The target was a UPF0033 domain-containing protein from Candidatus Marsarchaeota, and the sequence used may represent just one domain of it.

Target sequence: MDFGYQLKLERILDVTGKFCPEPVLRVMQAMESLKKGDLLVVLADDPAAERDLVEWAKRKNYKVVSLEKTGRTIKVVIEKAQ

The site was mostly helical. It ran from the loop residues Cys20 and Pro21 along a helix bearing Glu22, Val24, Leu25, Arg26, Met28, Gln29, Glu32 and Ser33, and took in a second helical stretch with Asp52, Trp56, Arg59 and Lys60. The binder was a 121-residue nanobody, numbered sequentially along its chain rather than by an antibody scheme.

Starting nanobody: QVQLVESGGGLVQAGGSLRLSCAASGFTFPIIFMRWYRQAPGKEREWVAAIDVDDGYPYYADSVKGRFTISRDNAKNTVYLQMNSLKPEDTAVYYCNVVVPVSSDDLNDYWGQGTQVTVSA

A model of the two together, with the target as the first chain:
Amino acid sequence: MDFGYQLKLERILDVTGKFCPEPVLRVMQAMESLKKGDLLVVLADDPAAERDLVEWAKRKNYKVVSLEKTGRTIKVVIEKAQ
Amino acid sequence: QVQLVESGGGLVQAGGSLRLSCAASGFTFPIIFMRWYRQAPGKEREWVAAIDVDDGYPYYADSVKGRFTISRDNAKNTVYLQMNSLKPEDTAVYYCNVVVPVSSDDLNDYWGQGTQVTVSA
Repeated sequence: MDFGYQLKLERILDVTGKFCPEPVLRVMQAMESLKKGDLLVVLADDPAAERDLVEWAKRKNYKVVSLEKTGRTIKVVIEKAQ
Repeated sequence: QVQLVESGGGLVQAGGSLRLSCAASGFTFPIIFMRWYRQAPGKEREWVAAIDVDDGYPYYADSVKGRFTISRDNAKNTVYLQMNSLKPEDTAVYYCNVVVPVSSDDLNDYWGQGTQVTVSA
């Protein structure tokens, strides 16, 4: 019986065109709507956003699942670990 | 009634220091970020510094890194901007700004009236 599965949600948040400290602020708000285990996919192009988001996730004990760069755009996947 | 009260502005010689403060009161939603902006005559308002209210982590614009320090009172809802090694280009009206959530997808921010900082050569 396929019952009791909890879907692991993935939310996409596009903060391209925004610069420090706005990307972190928007990620903080988006995380409030997520549950433990959910993923937030963040798209950003501020040069500072990579460091800011990774450092922020570490401080909040969230998990950075992946980080990819394509040109100026970064894609950071953060799991709400708690 | 929401209030933001900045203080600490003034006239100072280049190389000098000033400390700005901003006291926030009357908010019914939790403040999540406190920020400083500045606006010089004829220019657009620009972001200077911010602090995460939860853990006290600071953020700075490149133009002020190493010279300015943002901090928050442990009693909360008061933010400071310590400005060292001031330059004439730091001359501006400095505005306190606070950010509160208003829904799951929306934020609101509030502005103080500003405090003048003038740096003479």

In the starting model, the nanobody's CDR1 lay against the target's nonpolar residues, with its Arg35 paired to target Glu22 and its framework Trp47 resting on target Cys20 and Pro21. CDR2 presented aspartates to target Arg59 and Lys60, while CDR3 ran past target Leu25 and Gln29. Every structure here, and every gain, loss or lack of change in binding, was computed rather than measured. Each mutant was built on the running best and compared with it, and all replacements were in the nanobody.

Y59N replaced a CDR2 tyrosine that lay against target Cys20, Pro21, Val24 and Asp52. Predicted affinity was lower. The mutant could not be placed reliably on the target, so its contacts were unknown, but a short, polar asparagine probably could not cover the surface that the ring had.

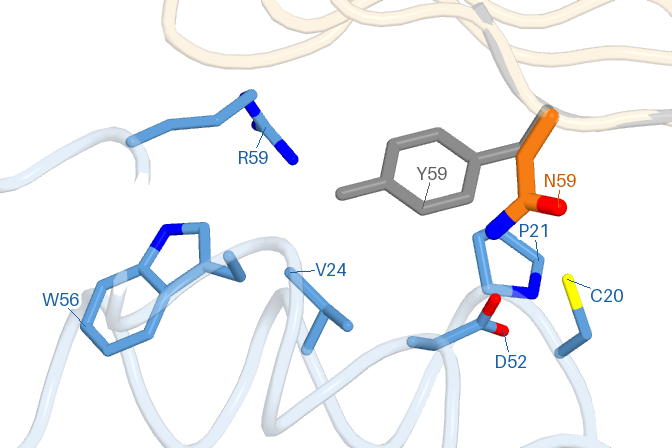
Y59N overlaid on the earlier design's pose near target Cys20, Pro21, Val24 and Asp52, with the old side chain in gray, the new one in orange and target residues in blue. Only one of the repeated predictions is pictured each time, with dashes for its possible hydrogen bonds; the text goes by what most predictions agree on, which may be fewer bonds.

Y59A cut the same tyrosine, with its contacts from target Cys20 to Asp52, back to a methyl group. This was predicted to diminish binding, and again no dependable binding mode emerged. Since a small nonpolar residue failed to stand in just as a polar one had, the ring's size and reach seemed to matter.

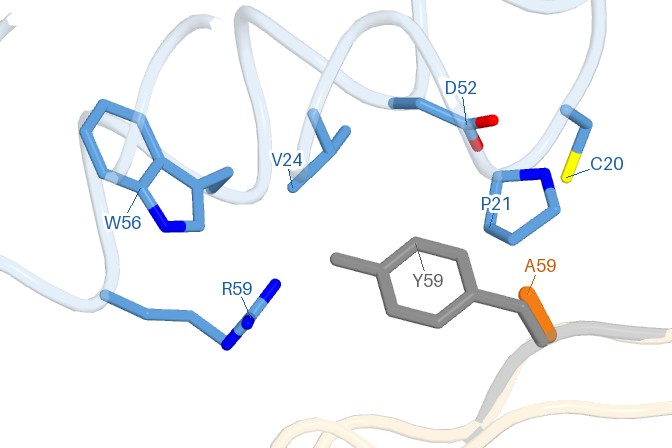
Y59A overlaid on the earlier design's pose, with target Cys20, Pro21, Val24 and Asp52.

D52S/Y57V changed CDR2 at Asp52, which formed salt bridges with target Arg59 and Lys60, and at Tyr57, which rested on that same arginine. The pair lowered predicted affinity and left the position of the nanobody uncertain. Losing the charge, the ring or both could have been responsible.

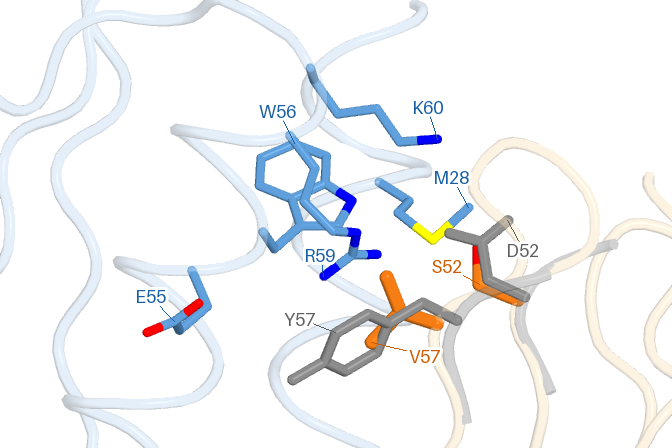
D52S/Y57V overlaid on the earlier design's pose, with target Met28, Trp56, Arg59 and Lys60.

D55G/D106E altered CDR2 Asp55, another partner of target Arg59 and Lys60, and CDR3 Asp106, which made a backbone hydrogen bond with target Gln29. Predicted affinity fell, and the complex could not be modelled with confidence. Glycine removed a charge and may have loosened the loop, making it a likelier cause than the conservative glutamate, although the two were not separated.

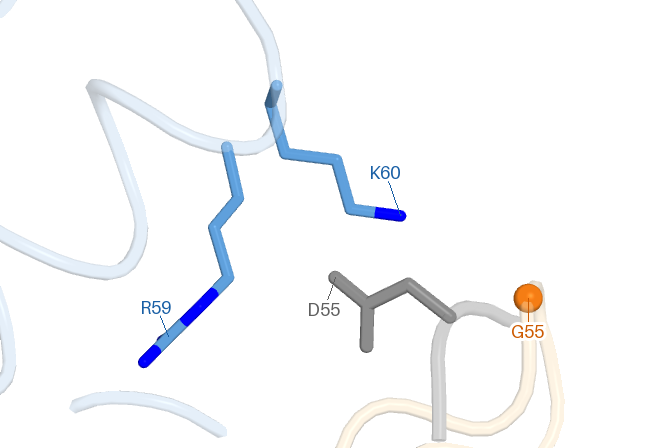
The D55G replacement beside target Arg59 and Lys60.

P101L replaced a CDR3 proline that had no consistent contact with the target. It was predicted to boost binding. Leu101 settled against target Glu32, and the nanobody's Ser104 came to rest on target Glu32 and Ser33, while its Ser103 lost a backbone hydrogen bond with target Gln29. Leucine probably covered the aliphatic part of the glutamate, and removing the proline may also have let the loop shift. P101L was carried forward in the running best.

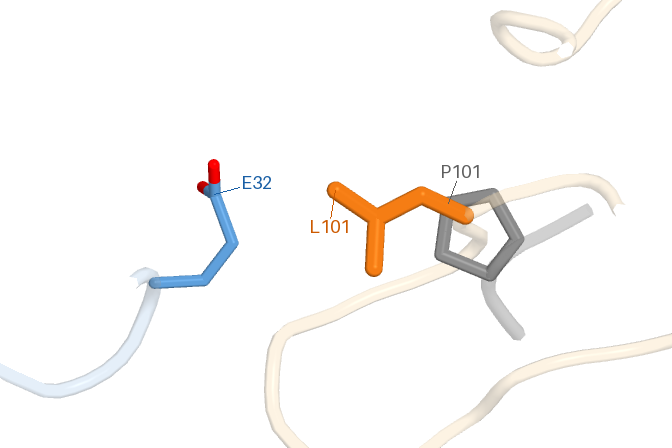
P101L beside target Glu32.

A50K/D52G changed CDR2 Ala50, which sat against target Pro21, along with the nanobody's Asp52, the partner of target Arg59 and Lys60. Predicted affinity was much lower, with no reliable arrangement of the two proteins. A long, charged lysine may have been hard to fit beside the proline, and glycine could not make the salt bridges, so either replacement could have done the damage.

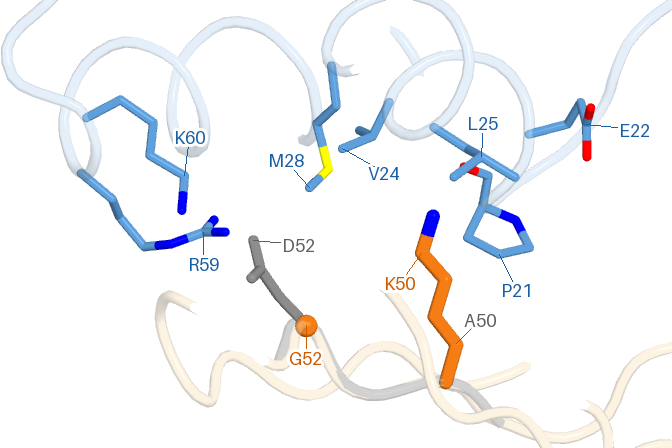
A50K/D52G overlaid on the earlier design's pose, with target Pro21, Glu22, Arg59 and Lys60.

F33M exchanged a CDR1 phenylalanine that touched target Pro21, Leu25 and Met28. Predicted affinity rose sharply. Met33 kept the same partners, and the nanobody's Asp52 now also reached target Met28. So small a change in contacts did not fully explain the gain, but a flexible methionine may have fitted this nonpolar patch better than a rigid ring. F33M joined P101L in the running best.

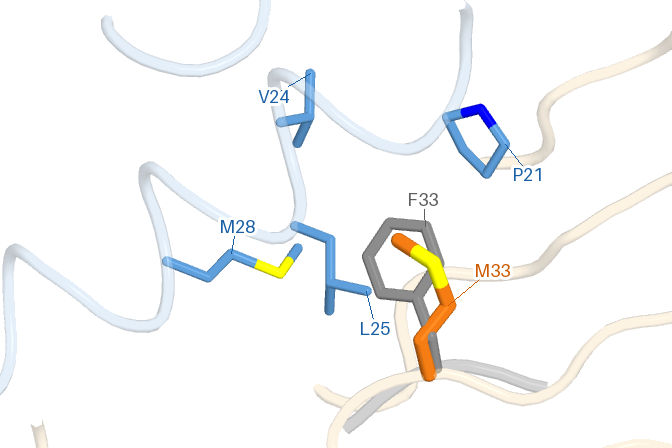
F33M among target Pro21, Val24, Leu25 and Met28.

S103T added a methyl group to a CDR3 serine that by then only grazed target Gln29. Predicted affinity was essentially unchanged. Thr103 made no lasting contact, although the nanobody's Asp105 gained a backbone hydrogen bond with target Gln29. The side chain appeared to lie outside the working interface, and the replacement was not kept.

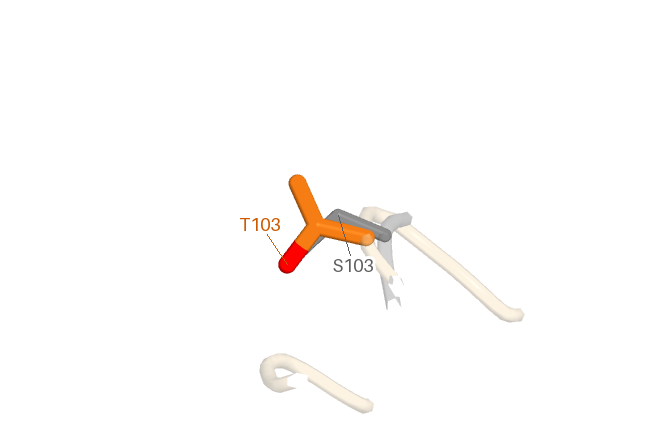
S103T, with no target residue close enough to be drawn.

D55W/L101Y put aromatic rings in place of CDR2 Asp55, which paired with target Arg59 and Lys60, and CDR3 Leu101, which lay along target Gln29 and Glu32. The combination was predicted to diminish binding greatly, and the mutant found no convincing position on the target. Lost salt bridges or crowding by either ring were plausible causes.

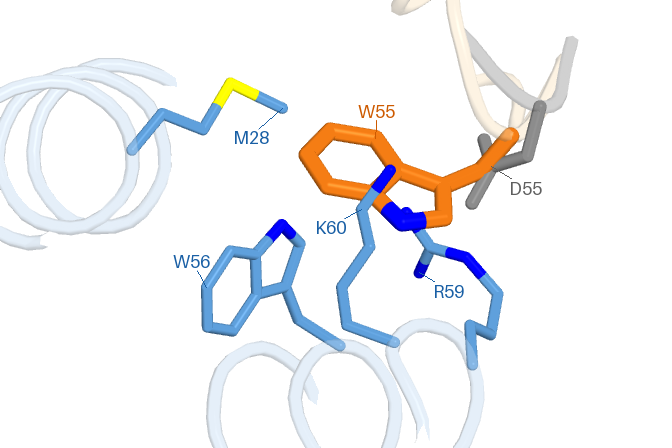
The D55W replacement overlaid on the earlier design's pose, with target Met28, Trp56, Arg59 and Lys60.

Y57S changed only the CDR2 tyrosine that rested on target Arg59. Predicted affinity was far lower. Ser57 still touched the arginine and even formed a hydrogen bond with it, and the nanobody's Ile32 reached target Met28, but its Asp52 lost the salt bridge to target Arg59. The ring had probably offered the arginine a broad surface and held it where the aspartate could pair with it, a role that a hydrogen bond did not fill.

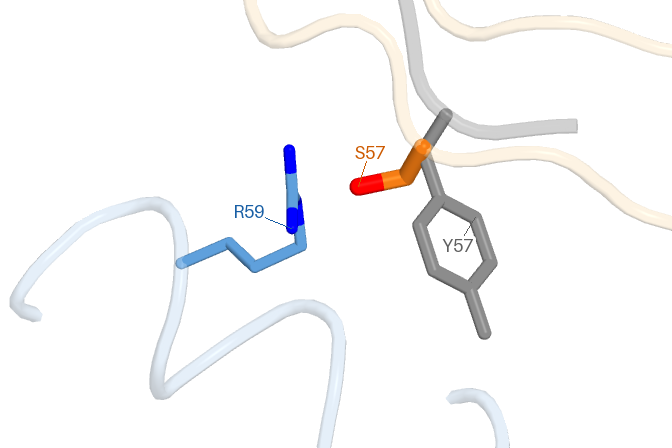
Y57S beside target Arg59.

Y59N was then made in the background of F33M/P101L, where the nanobody's Tyr59 lay on target Cys20, Val24 and Asp52 and formed a hydrogen bond with target Arg59. Here it was predicted to diminish binding severely. Asn59 only brushed target Asp52. The nanobody's Met33 and Asp52 both lost touch with target Met28, although its Ile32 gained that contact. The tyrosine appeared to bridge the two sides of the site and to help seat its neighbours.

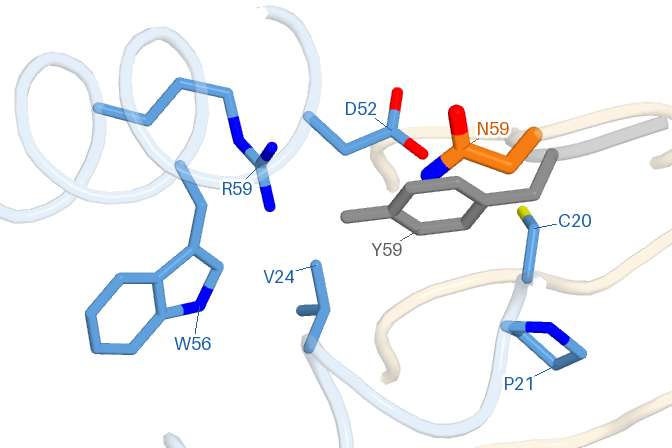
Y59N with target Cys20, Val24, Asp52 and Arg59.

D105S removed the charge from a CDR3 aspartate that had only glancing contact with target Arg11 and Gln29. There was no appreciable change in predicted affinity. Ser105 still skimmed target Gln29, which suggested that the aspartate had contributed little at this edge of the site. The running best stayed as it was.

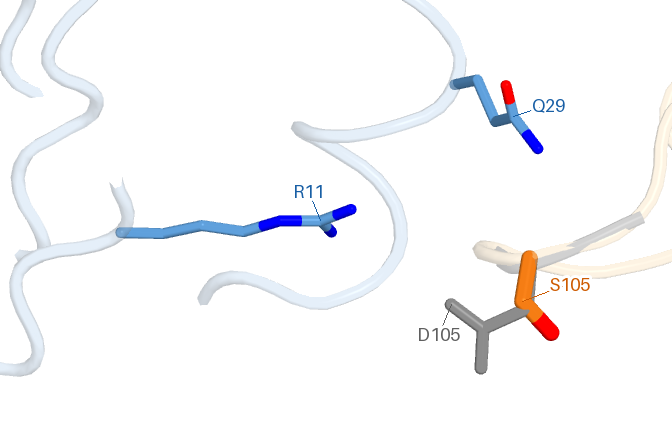
D105S near target Arg11 and Gln29.

L101E introduced a charge where the CDR3 leucine lay against target Gln29 and Glu32. Predicted affinity dropped steeply. Glu101 touched the same residues, but brought its negative charge close to that of target Glu32. The nanobody's Ser104 lost contact with that glutamate, and its Met33 with target Met28. Repulsion between the acids was the likely cause, perhaps compounded by the loss of a nonpolar surface.

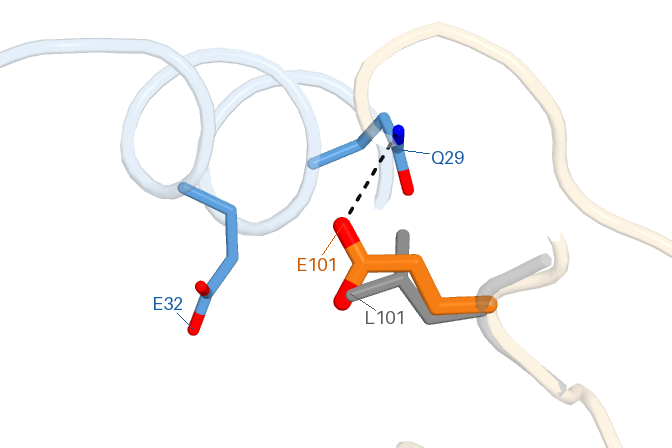
L101E beside target Gln29 and Glu32.

A50F enlarged the CDR2 alanine that sat against target Pro21. The mutant had much lower predicted affinity, and no trustworthy model of the complex was obtained. Phenylalanine was nonpolar like the surface it faced, so lack of room was the simplest explanation, and one that also fitted the earlier lysine.

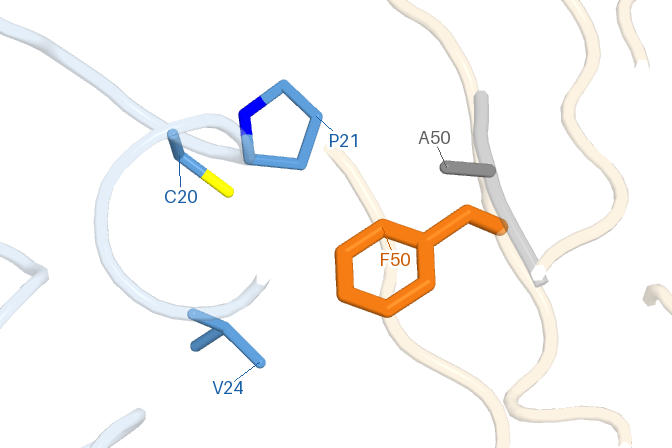
A50F near target Cys20, Pro21 and Val24.

I32L/D52E altered CDR1 Ile32, which touched target Leu25, and CDR2 Asp52, which touched target Met28 and paired with target Arg59 and Lys60. Predicted affinity was higher. Leu32 reached both Leu25 and Met28 of the target, Glu52 retained the aspartate's contacts, and the nanobody's Met33 shifted from target Met28 to Val24. The nonpolar side chains may have shared out the helix surface better, or the longer acid may have reached its partners more easily. Neither replacement was tested alone, and both entered the running best.

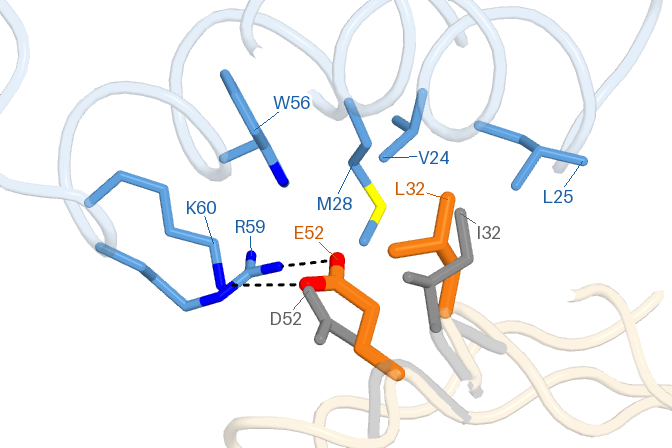
I32L/D52E with target Val24, Leu25, Met28, Arg59 and Lys60.

D105E/D106Y changed neighbouring CDR3 aspartates, each in only marginal contact with target Gln29. Predicted affinity stayed about level. Glu105 formed a salt bridge with target Arg11, while Tyr106 remained at the fringe of target Gln29. An ion pair at the rim, probably exposed to water, seemed to be worth little, and the pair was not carried forward.

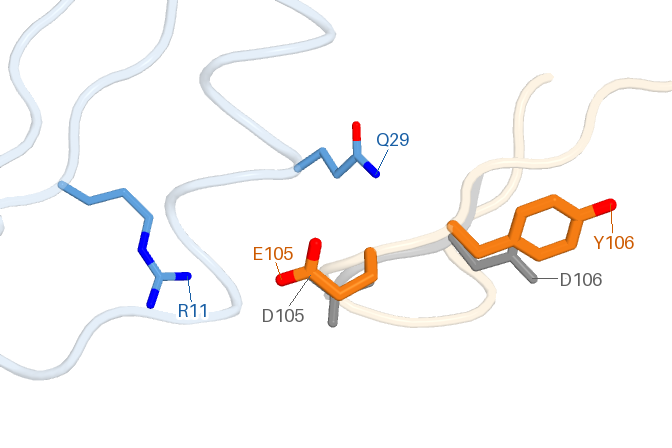
D105E/D106Y near target Arg11 and Gln29.

E52M/V99I replaced CDR2 Glu52, which touched target Met28 and paired with target Arg59 and Lys60, and CDR3 Val99, which rested on target Leu25. Together they were predicted to diminish binding substantially. Met52 lay against target Val24, Leu25 and Met28 with no salt bridges, and Ile99 stayed on target Leu25. The nanobody's Leu107 gained target Arg26, but its Leu32, Met33 and Tyr59 lost target Met28, Val24 and Cys20, respectively. Methionine probably gave up the charge pairing while competing for surface that was already covered, though a contribution from the isoleucine could not be excluded.

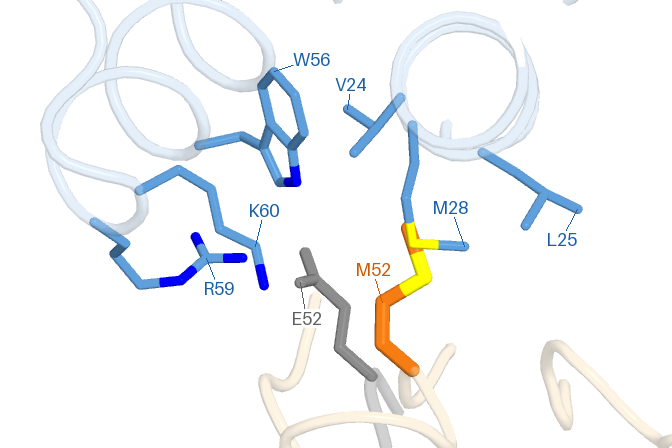
The E52M replacement with target Val24, Leu25, Met28, Arg59 and Lys60.

Y57G/L101S shrank CDR2 Tyr57, which rested on target Arg59, and CDR3 Leu101, which lay along target Gln29 and Glu32. Predicted affinity was markedly lower. Gly57 scarcely met the arginine, and the nanobody's Asp55 lost its salt bridges to target Arg59 and Lys60, while its Met33 left target Val24. Ser101 made a hydrogen bond with target Glu32, and the nanobody's Leu107 reached target Arg26. The disrupted charge pairing echoed Y57S, again suggesting a supporting role for the ring, but the loss of leucine may have mattered too.

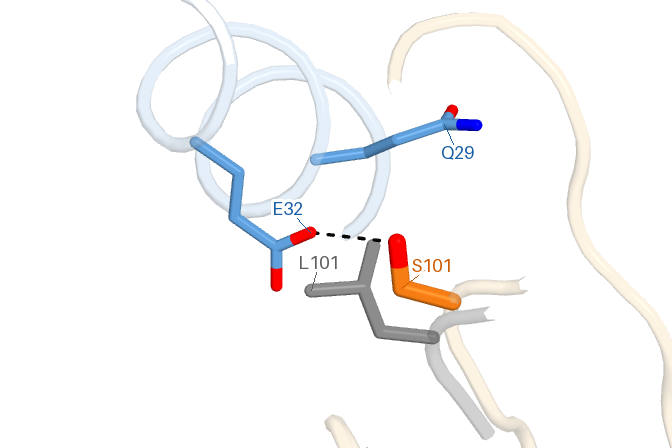
The L101S replacement beside target Gln29 and Glu32.

D106Y, on its own, replaced the CDR3 aspartate that lightly touched target Gln29. It was predicted to have no real effect on binding and was not kept. Tyr106 was just as loosely engaged, which suggested that this side chain faced mostly solvent.

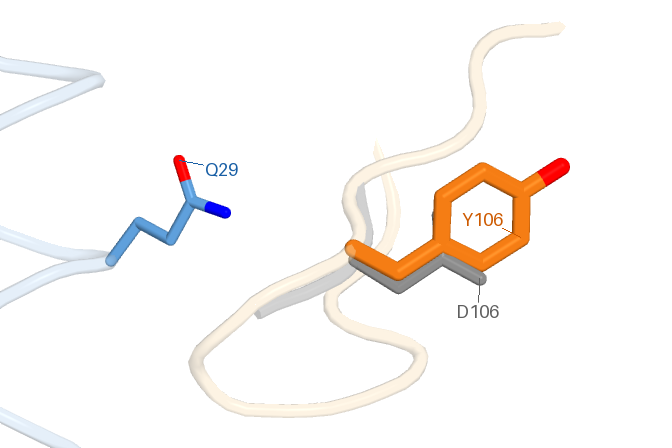
D106Y near target Gln29.

The best design overall was I32L/F33M/D52E/P101L. Its predicted affinity was far higher than that of the starting nanobody, and its interface was modelled with confidence.

Final nanobody: QVQLVESGGGLVQAGGSLRLSCAASGFTFPILMMRWYRQAPGKEREWVAAIEVDDGYPYYADSVKGRFTISRDNAKNTVYLQMNSLKPEDTAVYYCNVVVLVSSDDLNDYWGQGTQVTVSA

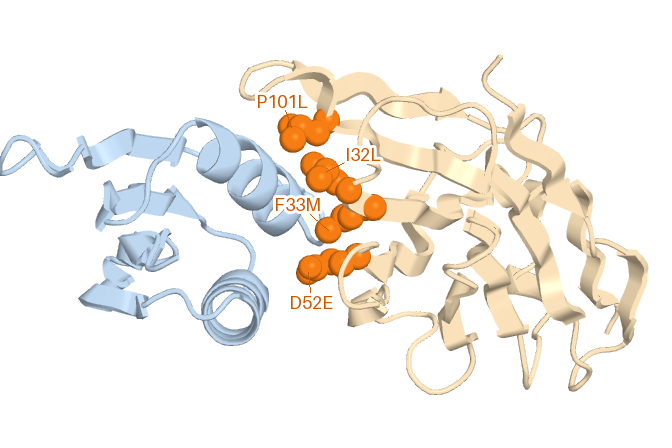
The whole final complex, with the target in pale blue, the nanobody in pale orange and the side chains that differ from the start as orange spheres.

The predictions favored a binder that covered the target's nonpolar patch of Pro21, Val24, Leu25 and Met28 with well-fitting aliphatic side chains. Methionine at nanobody position 33 gave a large predicted gain over phenylalanine, with Leu32 beside it and a small alanine at 50. The nanobody's Tyr59 spanned from target Cys20 to Arg59, and smaller residues did not substitute for it. Target Arg59 and Lys60 were best met by acids at nanobody positions 52 and 55, supported by the ring of Tyr57, although the evidence for the acids came only from combined replacements. At target Gln29 and Glu32, leucine at nanobody position 101 was preferred. The nanobody's Arg35, Trp47, Asp54 and Leu107 also made contacts but were never varied.

The predictions disfavored bulk at nanobody position 50, loss of either CDR2 tyrosine at the interface, removal of the acids facing the basic patch, and a negative charge next to target Glu32. Nanobody positions 103, 105 and 106 were largely tolerant, and new hydrogen bonds or salt bridges there brought no predicted benefit.